Client: The target is a bacterial Roadblock/LC7 domain-containing protein, with this sequence: MFEQEMNTVLSFLRGAKGILLMGQDGIAIEQYTKGSVENFEEISIEMSQILVQIGQITQQNELGSMKEMIFYTNKNTIMIHVMNHDIFLALLLDDQENLGKSRFALQKITPDIKMKLKL

The starting minibinder is: MLEITIIGDEKFTKENVKELADKTKKDFAKVAKKLGYDDYALYIYFDDDDTVYAYYYDGDKLIDAKVV

Consultant: All structures and binding effects discussed here are computed predictions, not measurements.

Client: How would binding shift if the binder took on Ile7 to Thr and Asn16 to Tyr?

Consultant: It would probably strengthen, so this becomes the running best. On the binder's first strand, Thr7 keeps its backbone hydrogen bonds to target Lys67 and Glu68, though it stops packing against Glu68. In the helix, Tyr16 reaches target Asn61 as well as Leu63. The ring's wider coverage may help, but neither change is tested alone.

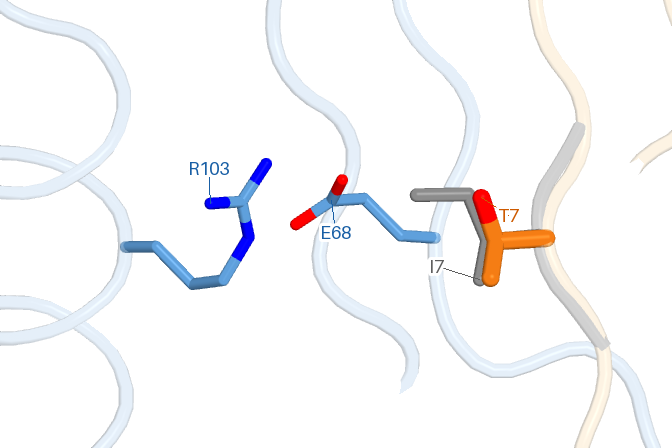
Ile7 to Thr near target Glu68 and Arg103, with the old side chain gray, the new one orange and target residues blue. The close-ups each come from a single predicted structure, whose polar contacts are dashed; the text follows the consensus of the predictions, so the two can differ.

Client: Do Asp9 to Leu and Leu20 to Phe strengthen or weaken the complex?

Consultant: They are predicted to weaken it greatly. Asp9, in a binder loop, hydrogen-bonds to target Ser65; leucine loses those bonds and lies against target Met66. Phe20 adds target Ile57 to its Ile54 contact, apparently too little compensation.

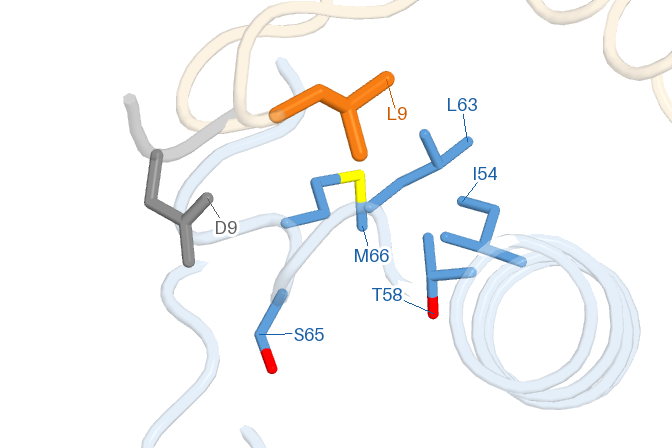
Asp9 to Leu near target Ser65 and Met66, with the old binder laid onto the new pose.

Client: What is your best estimate for Glu3 to Lys with Lys34 to Glu?

Consultant: Stronger binding, by this estimate, and both are kept. Lys3 pairs with target Tyr72 just as glutamate does. Glu34 gives up a salt bridge to target Glu42 and sits near the like-charged Glu46, while binder Val31 gains target Ile43. These contacts do not readily explain the improvement.

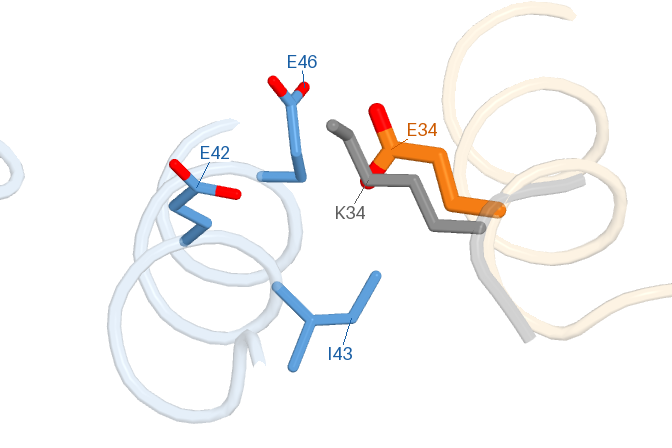
Lys34 to Glu beside target Glu42, Ile43 and Glu46.

Client: My colleague thinks Lys30 to Arg with Leu35 to Asn binds more poorly than the running best. Is that true?

Consultant: Yes, the prediction agrees. Arg30 retains the salt bridge to target Glu46 but not the packing. Leu35 covers target Ile43, Phe71 and Thr73, whereas the polar asparagine only grazes Ile43, probably leaving this greasy patch exposed.

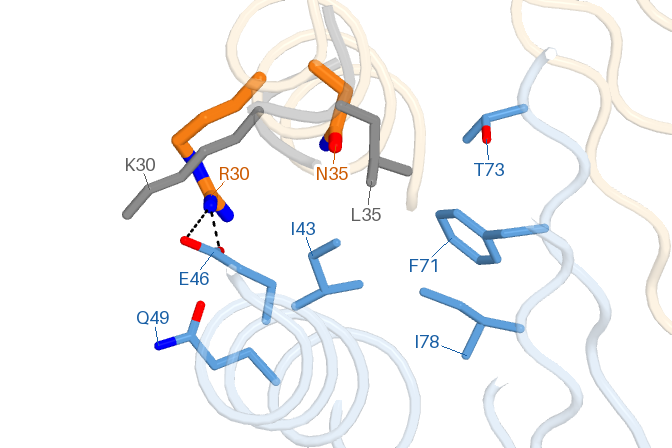
Leu35 to Asn and Lys30 to Arg near target Ile43, Glu46, Phe71 and Thr73.

Client: What happens to binding with Leu2 to Gln and Ile6 to His?

Consultant: It likely drops sharply, and no reliable complex emerges. In the running best, Leu2 rests on target Thr73, and Ile6 on target Met66 and Met69. More polar replacements plausibly suit those contacts poorly.

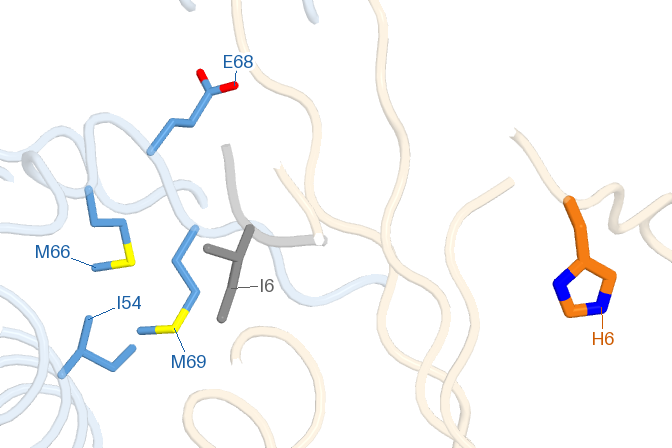
Ile6 to His near target Met66 and Met69, with the variant laid onto the earlier pose.

Client: Do Ile6 to Thr and Lys23 to Glu strengthen binding?

Consultant: No, predicted binding gets much weaker, again without a dependable pose. Threonine offers the target's two methionines less hydrophobic surface, though altering Lys23, which lies against target Ile57, could also contribute.

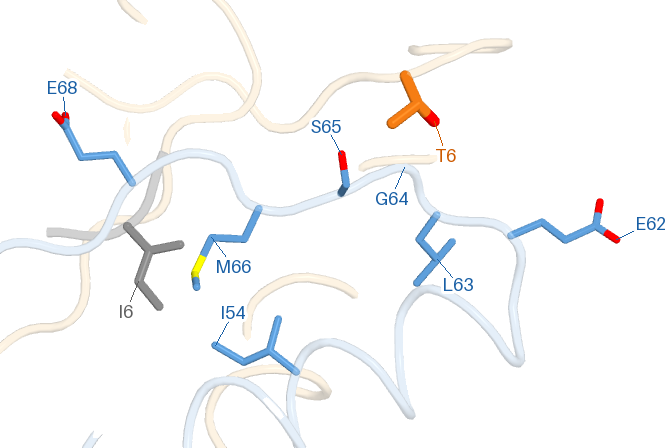
Ile6 to Thr near target Ile54 and Met66, with the variant laid onto the earlier pose.

Client: How would binding shift with Thr5 to Met and Val31 to Phe?

Consultant: It would likely weaken a lot. Met5 keeps the backbone bond to target Ile70 but leaves target Tyr72. Phe31 still meets target Ile43, Met47 and Phe71, yet loses Glu46, and binder Lys30 loses its salt bridge there. The ring may be too bulky between the helices.

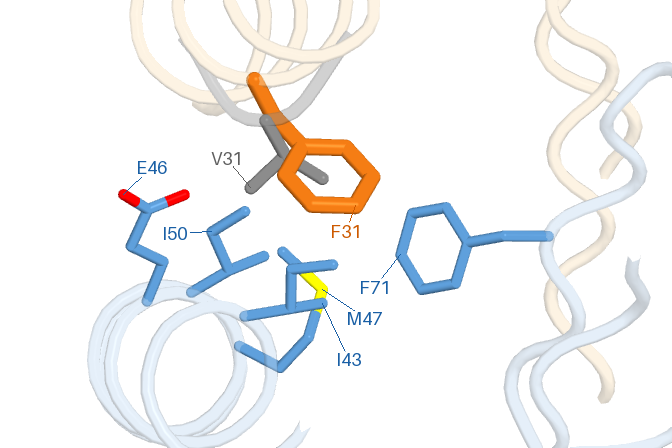
Val31 to Phe among target Ile43, Glu46, Met47 and Phe71.

Client: Do Lys3 to Glu and Phe28 to Tyr strengthen or weaken the complex?

Consultant: They weaken it substantially in the prediction. Restoring Glu3 leaves its contacts with target Tyr72 intact. Tyr28 holds target Ile50 and Phe71 but loses Met69. A hydroxyl may be unwelcome in this oily pocket, although undoing an earlier change could matter too.

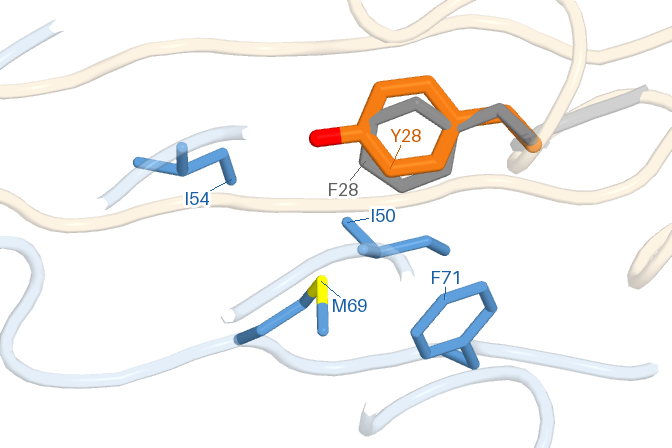
Phe28 to Tyr among target Ile50, Met69 and Phe71.

Client: Would you estimate that Thr5 to Phe with Val31 to Phe strengthens, weakens or preserves binding?

Consultant: Weakens it severely, by this estimate. Phe5 retains both target Ile70 and Tyr72, but the Lys30 salt bridge to target Glu46 disappears again. That repetition points toward crowding by Phe31.

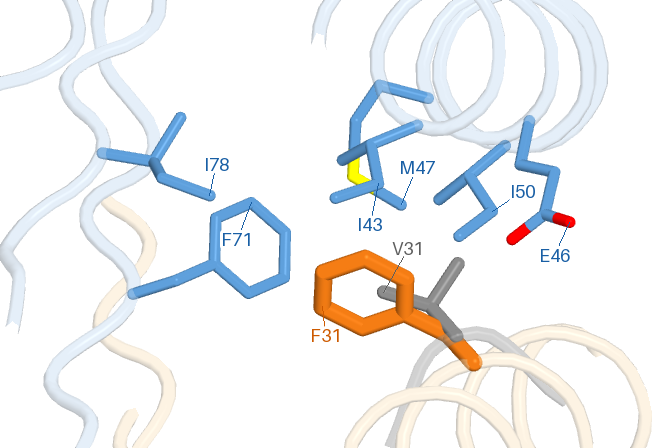
Val31 to Phe near target Ile43, Glu46, Met47 and Phe71.

Client: Is my colleague right that Phe12 to Lys with Phe28 to His binds more poorly than the running best?

Consultant: Yes, far more poorly by prediction, with no convincing placement. Binder Phe12 normally leans on target Thr58, and Phe28 sits against target Ile50, Met69 and Phe71. Charged or polar substitutes probably serve these sites badly.

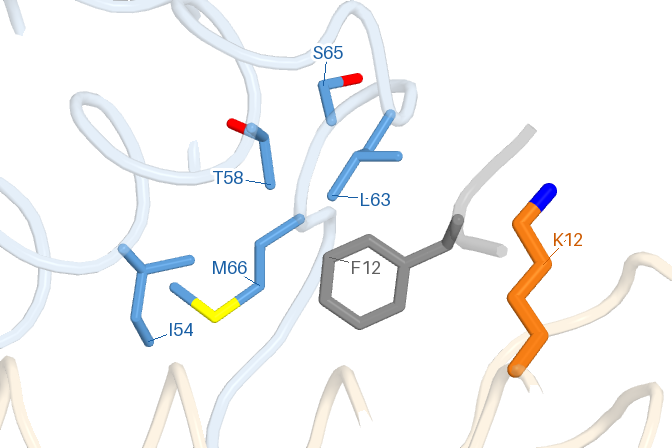
Phe12 to Lys near target Thr58 and Leu63, with the variant laid onto the earlier pose.

Client: What happens with Ile4 to Asp and Glu34 to Val?

Consultant: Binding likely falls steeply, and the pose becomes uncertain. Valine removes a negative charge near target Glu46, which seems harmless. I suspect the aspartate, which puts a charge where Ile4 packs against target Phe71.

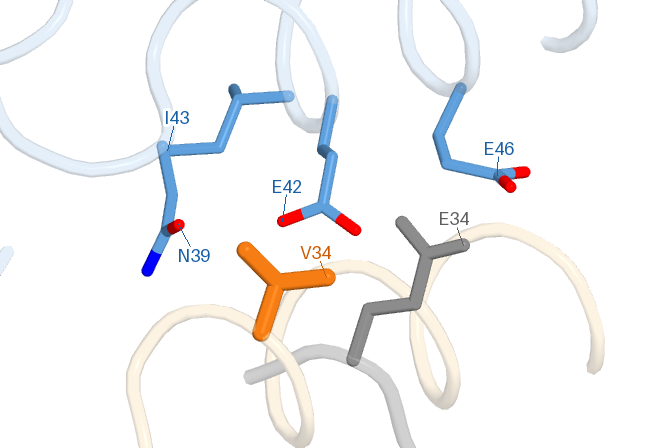
Glu34 to Val near target Glu42, Ile43 and Glu46.

Client: Do Leu2 to Tyr and Lys3 to Leu strengthen binding?

Consultant: No, it is expected to get much weaker. Tyr2 contacts target Phe71 instead of Thr73, and Leu3 loses the backbone bond and packing with target Tyr72. This end of the strand pairing appears to come undone.

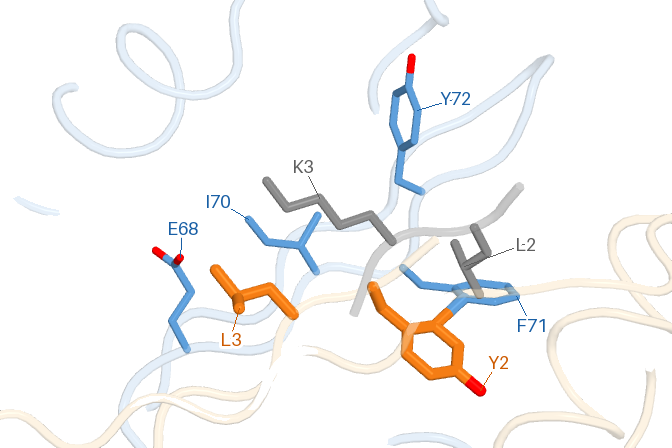
Lys3 to Leu and Leu2 to Tyr near target Ile70, Phe71 and Tyr72, with the old binder laid onto the new pose.

Client: How would binding shift with Lys11 to Phe and Lys23 to Asn?

Consultant: It would probably hold steady, so the running best stands. Either residue at binder position 11 only brushes target Leu63 and Gly64, and Asn23 still meets target Ile57. Neither lysine seems essential.

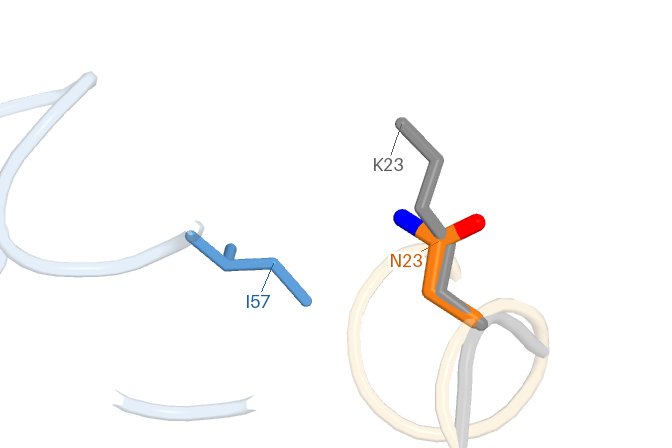
Lys23 to Asn beside target Ile57.

Client: Do Ile4 to Glu and Phe12 to Ile strengthen or weaken the complex?

Consultant: They are predicted to weaken it drastically, leaving no trustworthy pose. A second acidic residue facing target Phe71 suggests that binder position 4 needs to stay nonpolar, though losing the ring against target Thr58 may add to the damage.

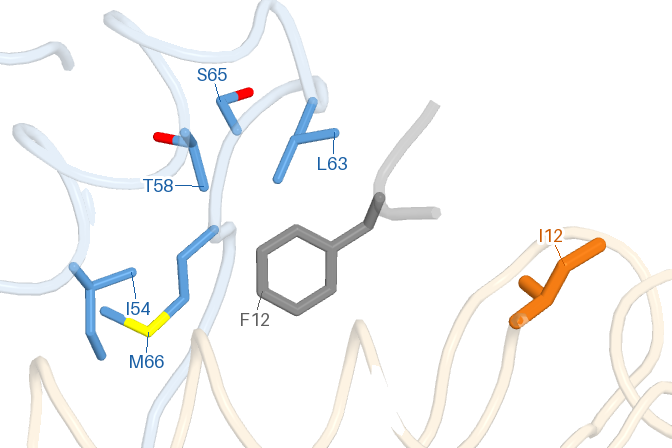
Phe12 to Ile near target Thr58 and Leu63, with the variant laid onto the earlier pose.

Client: What is your estimate for Asp9 to Tyr with Phe12 to Lys?

Consultant: Much weaker binding, by this estimate, and the binder shifts position. Tyr9 loses the hydrogen bonds to target Ser65, while Lys12 gives up target Thr58 and Leu63 without finding a stable partner. Together they seem to unmoor the loop.

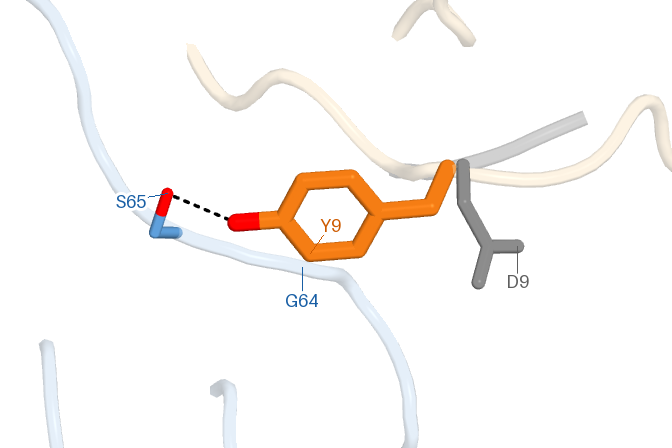
Asp9 to Tyr near target Gly64 and Ser65, with the old binder laid onto the new pose.

Client: My colleague expects Ile6 to Met with Phe12 to Ala to bind more poorly than the running best. Does it?

Consultant: No, predicted binding is comparable, and neither change is kept. Met6 retains target Met66 and Met69 and adds Ile54. Ala12 makes no lasting contact, but binder Lys11 and Tyr16 gain hydrogen bonds to target Gly64 and Thr58, respectively. The ring therefore seems dispensable when its neighbors compensate.

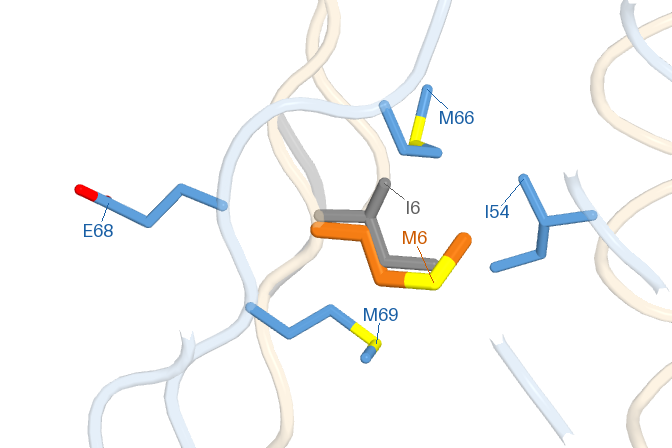
Ile6 to Met among target Ile54, Met66 and Met69.

Client: What happens with Thr7 to Val and Leu35 to His?

Consultant: Binding likely goes far down. Val7 keeps the strand's backbone bonds and adds packing against target Glu68. His35 holds target Ile43 but loses Phe71 and Thr73. As with asparagine, a polar replacement for Leu35 is the likelier cause.

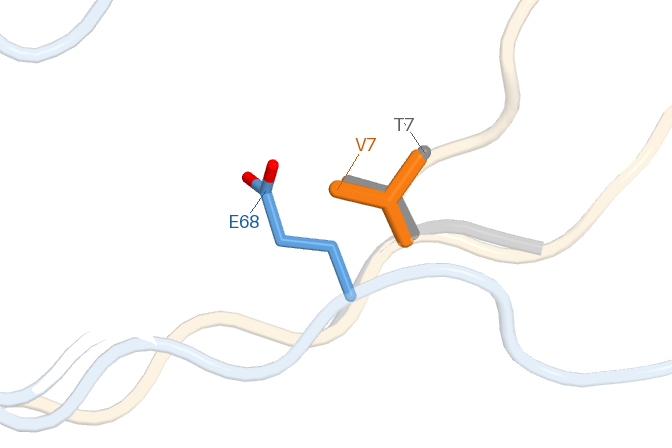
Thr7 to Val beside target Glu68.

Client: Do Phe12 to Tyr and Asp27 to Thr strengthen binding?

Consultant: Yes, the prediction is stronger, making this the running best. Tyr12 keeps target Thr58, packs against Leu63, Gly64 and Met66, and hydrogen-bonds to the Gly64 backbone. Thr27 stays on target Ile50, gains a hydrogen bond to Gln53 and removes a charge beside a hydrophobic surface. Either or both could be responsible.

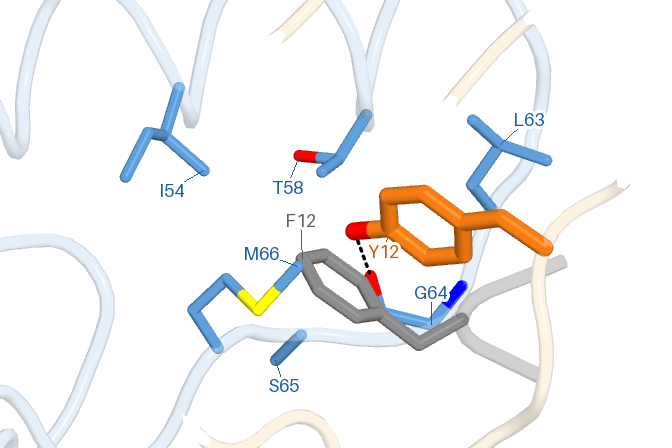
Phe12 to Tyr among target Thr58, Leu63, Gly64 and Met66.

Client: How would binding shift with Thr5 to Val and Gly8 to Ala?

Consultant: It would probably stay about level, so neither is adopted. Valine, shaped like threonine, preserves the contacts with target Ile70 and Tyr72. Ala8, like glycine, hardly reaches the target.

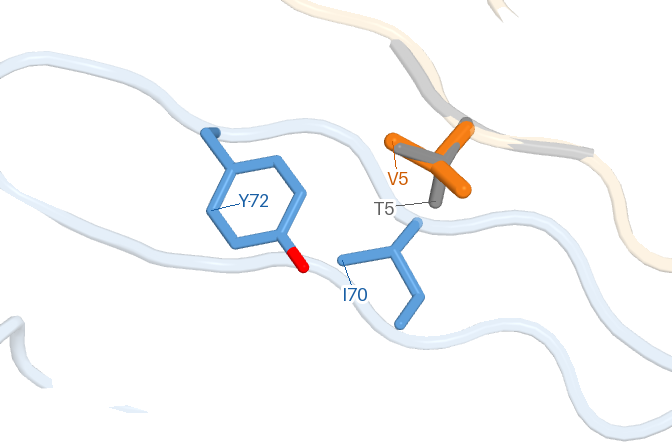
Thr5 to Val beside target Ile70 and Tyr72.

Client: Which design is best overall?

Consultant: The one carrying Glu3 to Lys, Ile7 to Thr, Phe12 to Tyr, Asn16 to Tyr, Asp27 to Thr and Lys34 to Glu. It is predicted to bind far better than the start, with a confidently modelled interface: MLKITITGDEKYTKEYVKELADKTKKTFAKVAKELGYDDYALYIYFDDDDTVYAYYYDGDKLIDAKVV

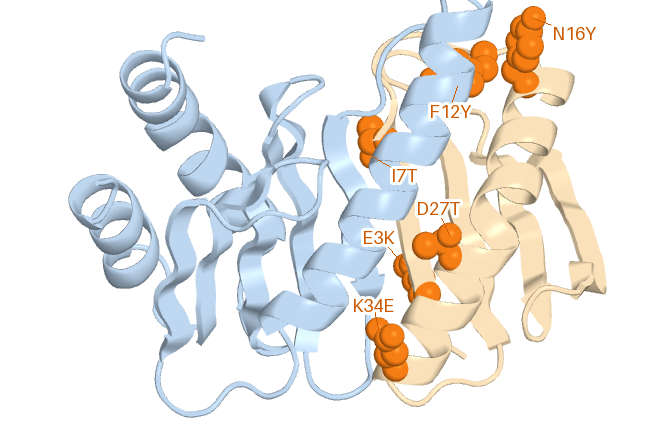
The whole final complex, target pale blue and binder pale orange, with side chains that differ from the start as orange spheres.

Client: What does this target want from a binder?

Consultant: The predictions favor a strand whose positions 3, 5 and 7 pair with the target backbone from Lys67 to Tyr72, with hydrophobic side chains at 4 and 6 covering target Phe71, Met69 and Met66. In the binder's helix, they favor Phe28, a compact Val31 and Leu35 against the target's greasy face, with Lys30 bridging to target Glu46. Around the rim, they favor Asp9 at target Ser65, tyrosines at 12 and 16 around target Leu63, and Thr27 near target Gln53.

They disfavor polar or charged residues at binder positions 4, 6, 28 and 35, a bulky ring at 31, lysine at 12 and large hydrophobic replacements for Asp9. Because the changes come in pairs, each single-position preference remains an inference.